How can a small helical protein grip a surface where oily side chains alternate with the polar backbone of loops? That is the problem posed by this site on a YrhB domain-containing protein from Achromobacter. Covering nonpolar groups is generally favorable, but backbone groups that lose their water need new hydrogen-bond partners.

Target sequence: MDIDEARAVAEFYIAENMHPALQDSYIIVDDGVIVTRVGWYFPYQSRAYMETGNIDFALVGNWPIFVGIDGSCSGGAIPDLRVK

Starting minibinder: SLRKKMEKFEAKLVKVSLKLNGPEDKEPFLEAVEEFYDLVEEILDEKPGSKKLKKLLKEAEELIEEVKEMEPEDLPEAGKELKEIVKEVKKQL

Here is the predicted structure of the unmutated complex.
């Protein structure tokens, strides 16, 4: 599995498991992606925050989505930077 | 203006919270909370009788002390707490 495939898995996870406000969505912040030997951590943010700068929409303290090279996917993943 | 300073801090908060990935990220976050504390002091100087701002300043001070003792995995929770304090201070502007 490559990073583009992993990103698509993470986007699907967001669509199936997360419930943003009406007319908002959560999008992956590509600048913050963490690559490891076992998979990828995809941080995400409110699209409304990204477009408006209004902190009321901002996600803060939301753990990344982890996608493993084996195709596994989990939310609330705390990165383990010691395994880079 | 204080309003502009608050807006700049809000953007910094989101940016710093996206980078909470380990012990080295703790220092930039701690500096952000300390910067916020100083900003609340400036706002309180313009409204010295505000009990709400005095309470929020104490909450920011307590958060600084908590962050100093936190493990990296707990920092995102501190970020959520800071966001709520920021929102309450913003209501006082």

All structures and outcomes here are computed, and binding has not been measured. Each candidate makes one or two changes to the binder that leads so far, called the incumbent.

## Candidate 1

Is L18->Q harmful or helpful to the complex?

Prediction: Neither; it is roughly neutral, and the start remains the incumbent. In binder helix 1, L18 rests against target V29, which glutamine only grazes. That nonpolar contact seems to contribute little.

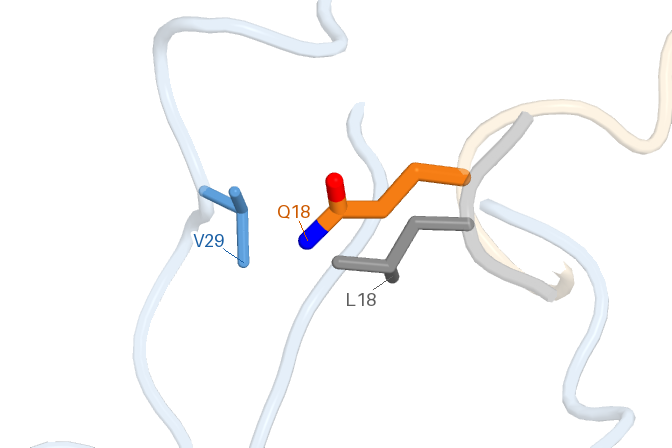
L18->Q beside target V29, with the old side chain gray, the new one orange and the target blue. Only one of the repeated predictions is pictured each time, with dashes for its possible hydrogen bonds; some don't hold up in repeat predictions, and the text doesn't count them.

## Candidate 2

Does E10->I compromise binding relative to the incumbent?

Prediction: No, it is an improvement, and I10 is kept. Both side chains reach target I55 from helix 1, but isoleucine probably suits this oily neighbor better than charged glutamate does. Elsewhere, binder L13, L20 and P23 gain contacts, while K83 leaves target V60.

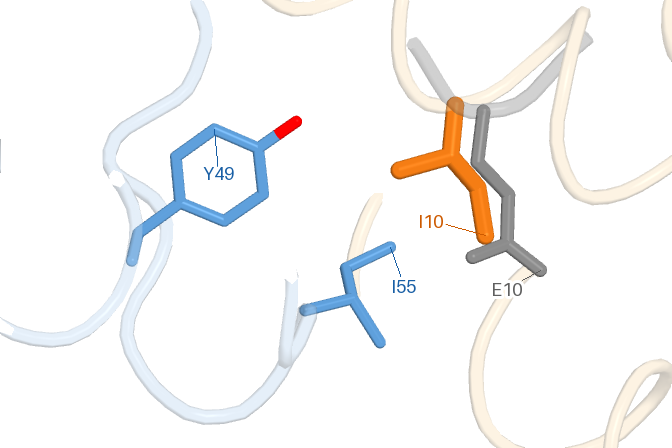
E10->I with target Y49 and I55.

## Candidate 3

Do L13->F and G79->A loosen the binder's hold?

Prediction: No, the hold becomes firmer, and both carry forward. In helix 1, F13 spans target I55 and V60, where leucine reaches only V60. In helix 4, A79 adds a methyl group against that same valine, which glycine hardly meets. Fuller coverage of the nonpolar patch is a plausible reason, though either change could be responsible.

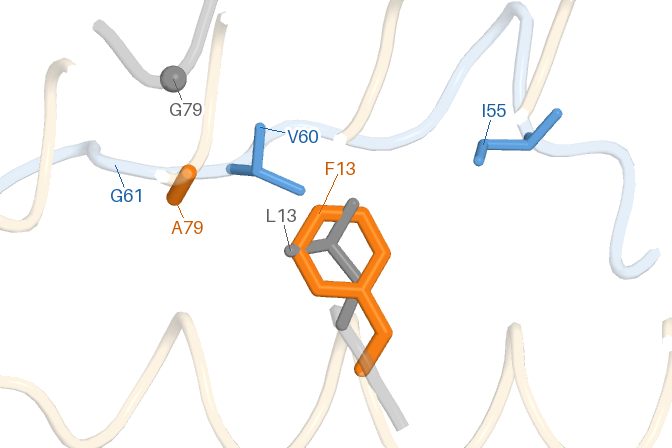
L13->F and G79->A with target I55, V60 and G61.

## Candidate 4

Are N21->Y and K80->E harmful or helpful to the complex?

Prediction: Helpful, and both join the incumbent. In the loop after helix 1, Y21 keeps asparagine's contacts with target I34 and P79 and adds W63 and P64, good partners for an aromatic ring. In helix 4, E80 retains lysine's contact with target V60 but not G61.

Backbone hydrogen bonds also appear from binder S17 to target G61 and from binder L20 to target W63. The ring may help seat this stretch of backbone, but its effect is not separated from that of E80.

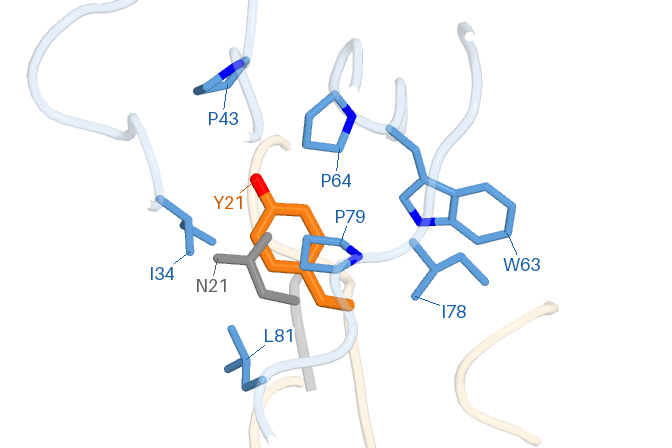
N21->Y among target I34, W63, P64 and P79.

## Candidate 5

Do Y21->K and V86->A compromise binding?

Prediction: Yes, severely, so the incumbent stays. Lysine in the loop loses the ring's contacts with target W63 and P64, and both backbone bonds at binder S17 and L20 disappear. In helix 4, alanine scarcely reaches target I55, which valine covers. Either loss of packing could matter.

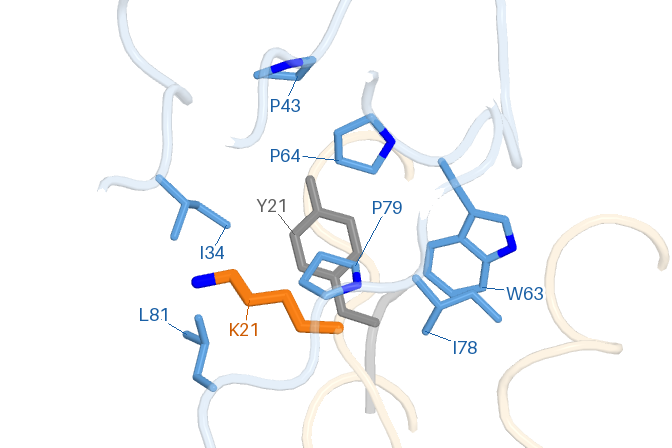
Y21->K among target I34, W63, P64 and P79.

## Candidate 6

Does F13->W reduce how well the binder holds on?

Prediction: Yes, the hold is reduced, and F13 stays. Tryptophan meets target V60 but gives up I55, and the backbone bonds at binder S17 and L20 are lost. The larger ring apparently fits less well, even though binder K83 gains hydrogen bonds to the target backbone.

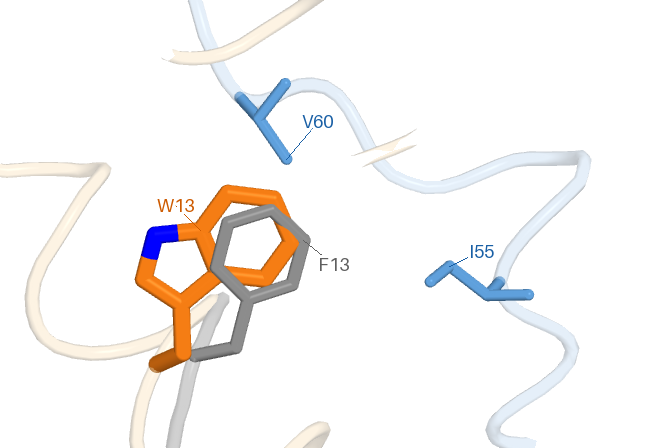
F13->W with target I55 and V60.

## Candidate 7

Does K83->I harm or help the complex?

Prediction: It does great harm and is dropped. From helix 4, both residues lie against target I55 and V60, but only lysine hydrogen-bonds to the backbone of target A58. Several helix 1 contacts also vanish. Lysine seems to do two jobs here, covering oily groups with its carbon chain while its amine satisfies a backbone oxygen.

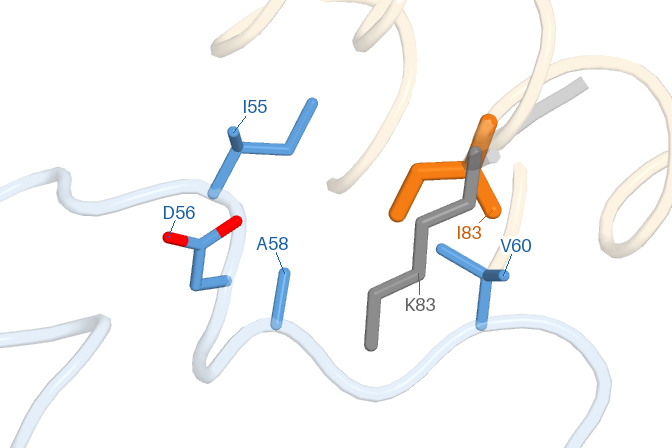
K83->I with target I55, D56, A58 and V60.

## Candidate 8

Do E80->W and V86->S compromise binding relative to the incumbent?

Prediction: Yes, by a wide margin, and neither helix 4 change is kept. W80 maintains contact with target V60 and adds a hydrogen bond to its backbone. However, small, polar S86 nearly loses touch with target I55, and binder F13 comes off it too. Uncovering I55 may be the cost, although the bulky tryptophan could share the blame.

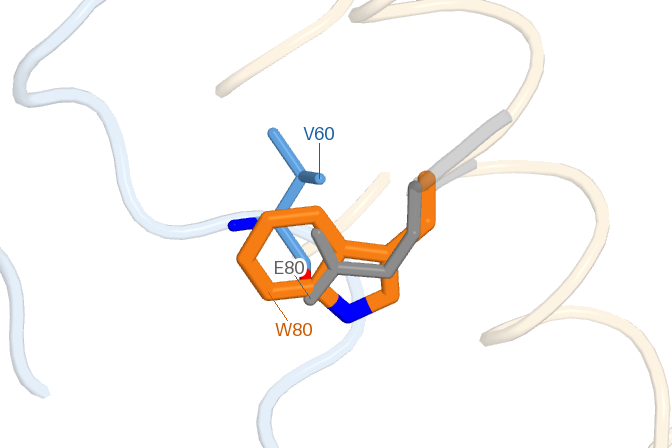
E80->W beside target V60.

## Candidate 9

Do S17->D and Y21->F weaken the binder's grip?

Prediction: Yes, the grip is weaker, and the incumbent stands. In helix 1, D17 still meets target V60, but a different hydrogen bond to G61 replaces the backbone-to-backbone one. F21 trades target I34 for G61 and N62, and binder L20 loses its backbone bond. This rearrangement seems less favorable, whichever change drives it.

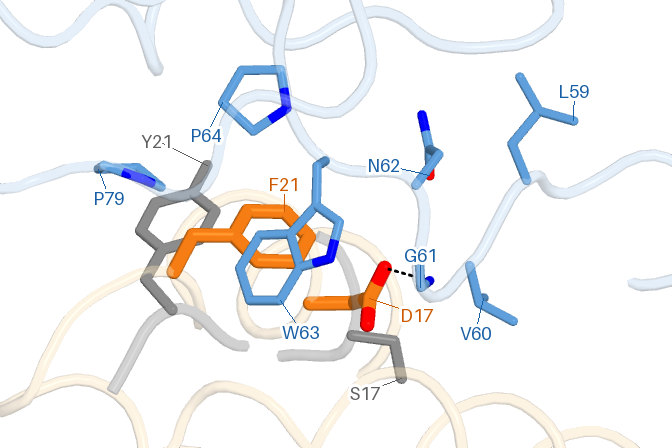
S17->D and Y21->F with target V60, G61, N62, W63 and P64.

## Candidate 10

Are L18->V and E73->M harmful or helpful?

Prediction: Harmful, so both are set aside. V18 settles against target P43 in place of leucine's glancing contacts, while position 73 in helix 4 stays at the fringe, near target W63. The backbone bonds at binder S17 and L20 are lost, which may matter more than either local contact.

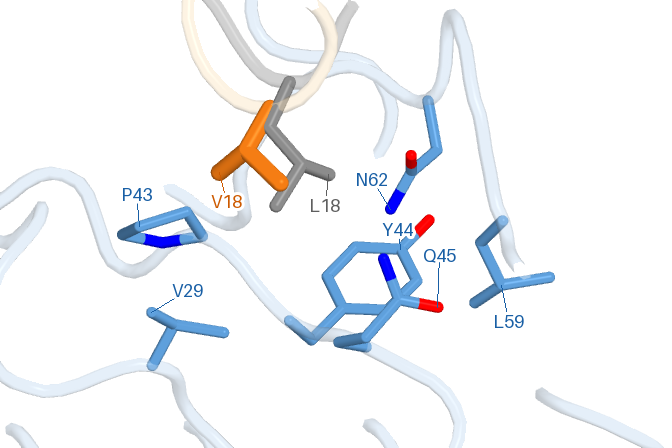
L18->V with target V29, P43, Y44 and Q45.

## Candidate 11

Do F13->S and S17->T compromise binding?

Prediction: Yes, drastically, and the incumbent remains. These helix 1 changes remove the ring over target I55 and V60 and add a branched side chain where serine meets V60 and G61. The binder cannot be placed reliably, so there are no new contacts to explain the result.

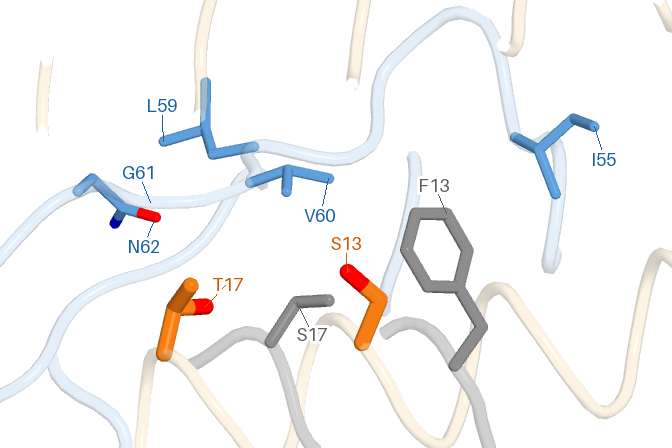
F13->S and S17->T with target I55, V60 and G61.

## Candidate 12

Do S17->I and K83->Q reduce the binder's hold?

Prediction: Yes, greatly, and neither is adopted. I17 has no stable target contact, whereas serine sits against target V60 and bonds to G61. Q83 touches target V60 and G61 but lacks lysine's packing on I55 and bond to A58. The whole binder shifts, suggesting that one or both original residues help position it.

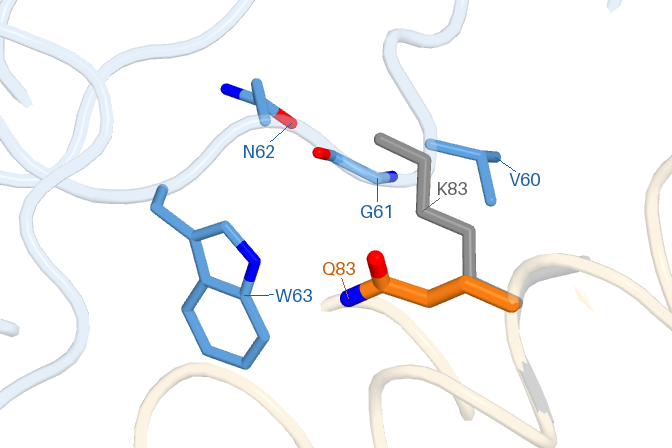
K83->Q with target V60, G61, N62 and W63, the old binder superimposed on the new pose.

## Candidate 13

Do V14->I and Y21->F harm or help the complex?

Prediction: They harm it and are discarded. In helix 1, I14 keeps valine's partners, target Y49 and A58. F21, lacking tyrosine's hydroxyl, loses target W63. Binder F13 also leaves target I55, and the backbone bonds at binder S17 and L20 disappear. Either change might unsettle the fit.

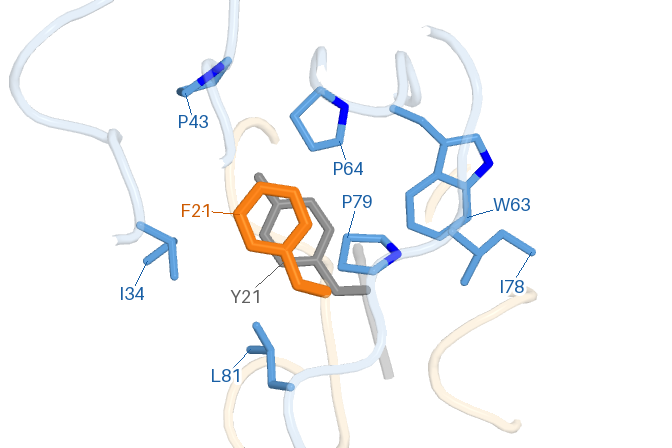
Y21->F among target I34, W63, P64 and P79.

## Candidate 14

Do Y21->N and A32->L compromise binding?

Prediction: Yes, and the incumbent is unchanged. Asparagine merely brushes target I34 and P79 and leaves W63 and P64, while the backbone bonds at binder S17 and L20 are lost. Position 32, in helix 2, makes no lasting target contact either way. The missing ring is the likelier cause, though leucine could disturb the binder's own packing.

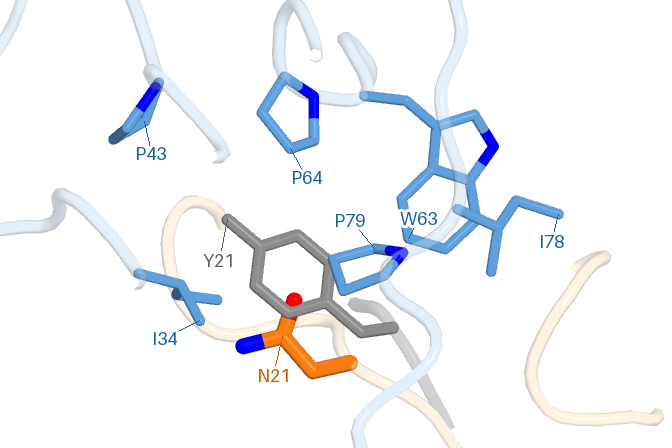
Y21->N among target I34, W63, P64 and P79.

## Candidate 15

Do I10->A and E73->W loosen the hold on the target?

Prediction: Yes, it is much looser, and both are dropped. Alanine only skims target I55, which isoleucine covers, and W73 remains peripheral despite its size. The backbone bonds at binder S17 and L20 go as well. Together with candidate 2, this suggests that position 10 benefits from nonpolar bulk, though W73 may contribute to the decline.

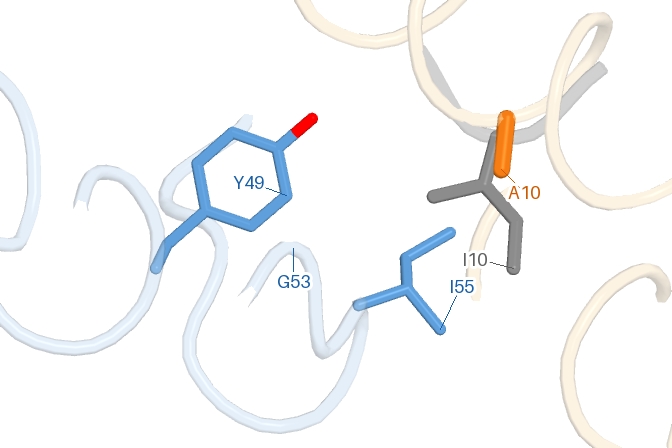
I10->A with target Y49, G53 and I55.

## Candidate 16

Are F13->M and Y21->F harmful or helpful to the complex?

Prediction: Harmful, so neither carries forward. Methionine reaches target I55 but not V60, and F21 exchanges target I34 for N62. Again the backbone bonds at binder S17 and L20 are absent. A flexible chain may bridge the patch less well than phenylalanine, but the paired changes leave the cause open.

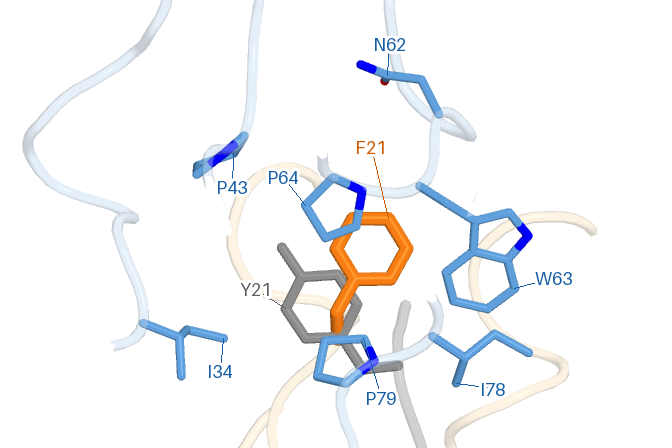
Y21->F with target I34, N62, W63, P64 and P79.

## Candidate 17

Does V14->I alone compromise binding?

Prediction: Yes, so V14 stays. Both side chains lie against target Y49 and A58, and the contacts do not explain the difference. There may simply be too little room for an extra carbon. This change could also account for the outcome of candidate 13.

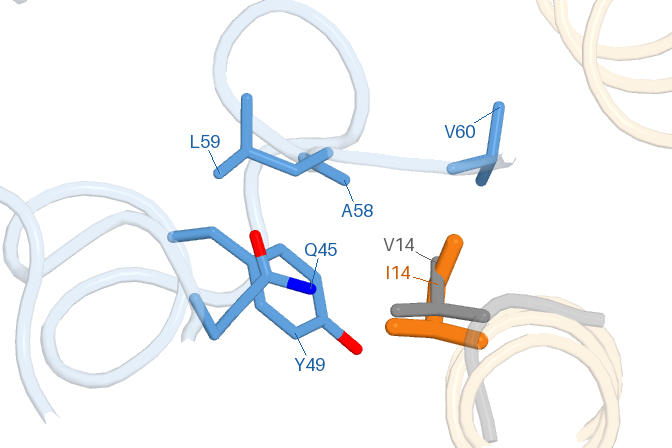
V14->I with target Q45, Y49 and A58.

## Candidate 18

Do P76->Y and K90->Y reduce how well the binder holds on?

Prediction: Yes, sharply, and both helix 4 changes are rejected. Y76 keeps proline's contacts with target G61 and W63 and adds N62, while Y90 loses lysine's faint touch on target N54 and I55. Binder Y21 comes off target W63, and the backbone bonds at binder S17 and L20 break. Y76 may crowd this loop, though it is not tried alone.

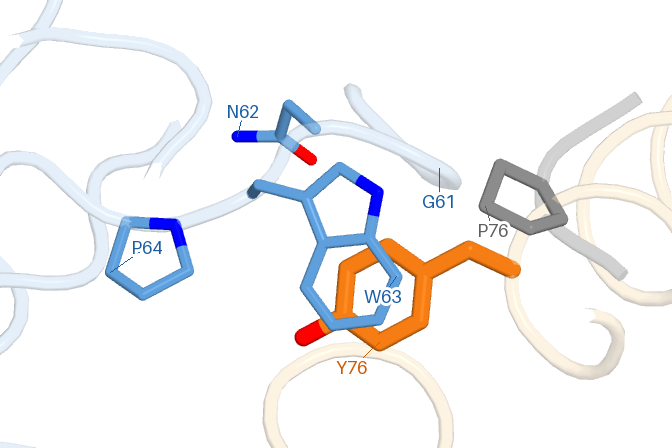
P76->Y with target G61, N62, W63 and P64.

## What this target asks of a binder

Candidate 4 is the best design overall and is predicted to be far better than the start. It carries E10->I, L13->F, N21->Y, G79->A and K80->E.

Final sequence: SLRKKMEKFIAKFVKVSLKLYGPEDKEPFLEAVEEFYDLVEEILDEKPGSKKLKKLLKEAEELIEEVKEMEPEDLPEAAEELKEIVKEVKKQL

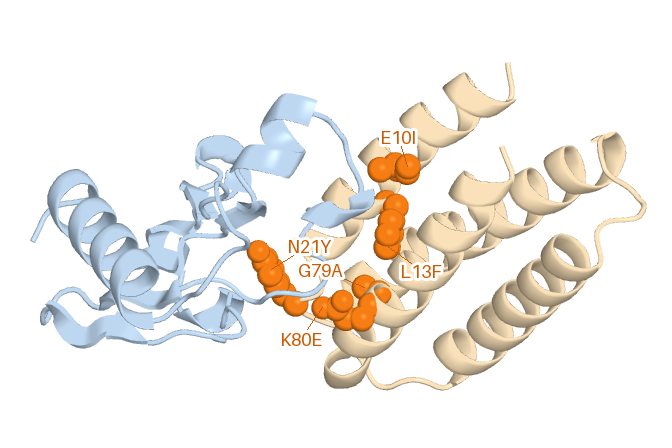
The final complex, with the target pale blue, the binder pale orange and side chains that differ from the start as orange spheres.

The predictions favor close nonpolar cover for target I55 and V60. Binder I10 and V86 meet the first, S17, A79 and E80 meet the second, and F13 and K83 span both. Single changes give the clearest preferences: isoleucine over glutamate at 10, phenylalanine over tryptophan at 13, valine over isoleucine at 14, and lysine, with its bond to the target A58 backbone, over isoleucine at 83.

Along the target loop from G61 to P64, the favored binder has a small serine at 17, an aromatic tyrosine at 21 and a compact proline at 76, although this evidence comes from paired changes. The backbone bonds made by binder S17 and L20 are missing from many poorer candidates and look worth preserving.

The predictions argue against shrinking the side chains around target I55, enlarging residues that already fit, or giving up a hydrogen bond to the backbone for a purely oily side chain. New contacts alone are a poor guide: a salt bridge from binder K87 to target D56 appears in candidates 5, 8, 13 and 16, and all are predicted to bind less well than the incumbent.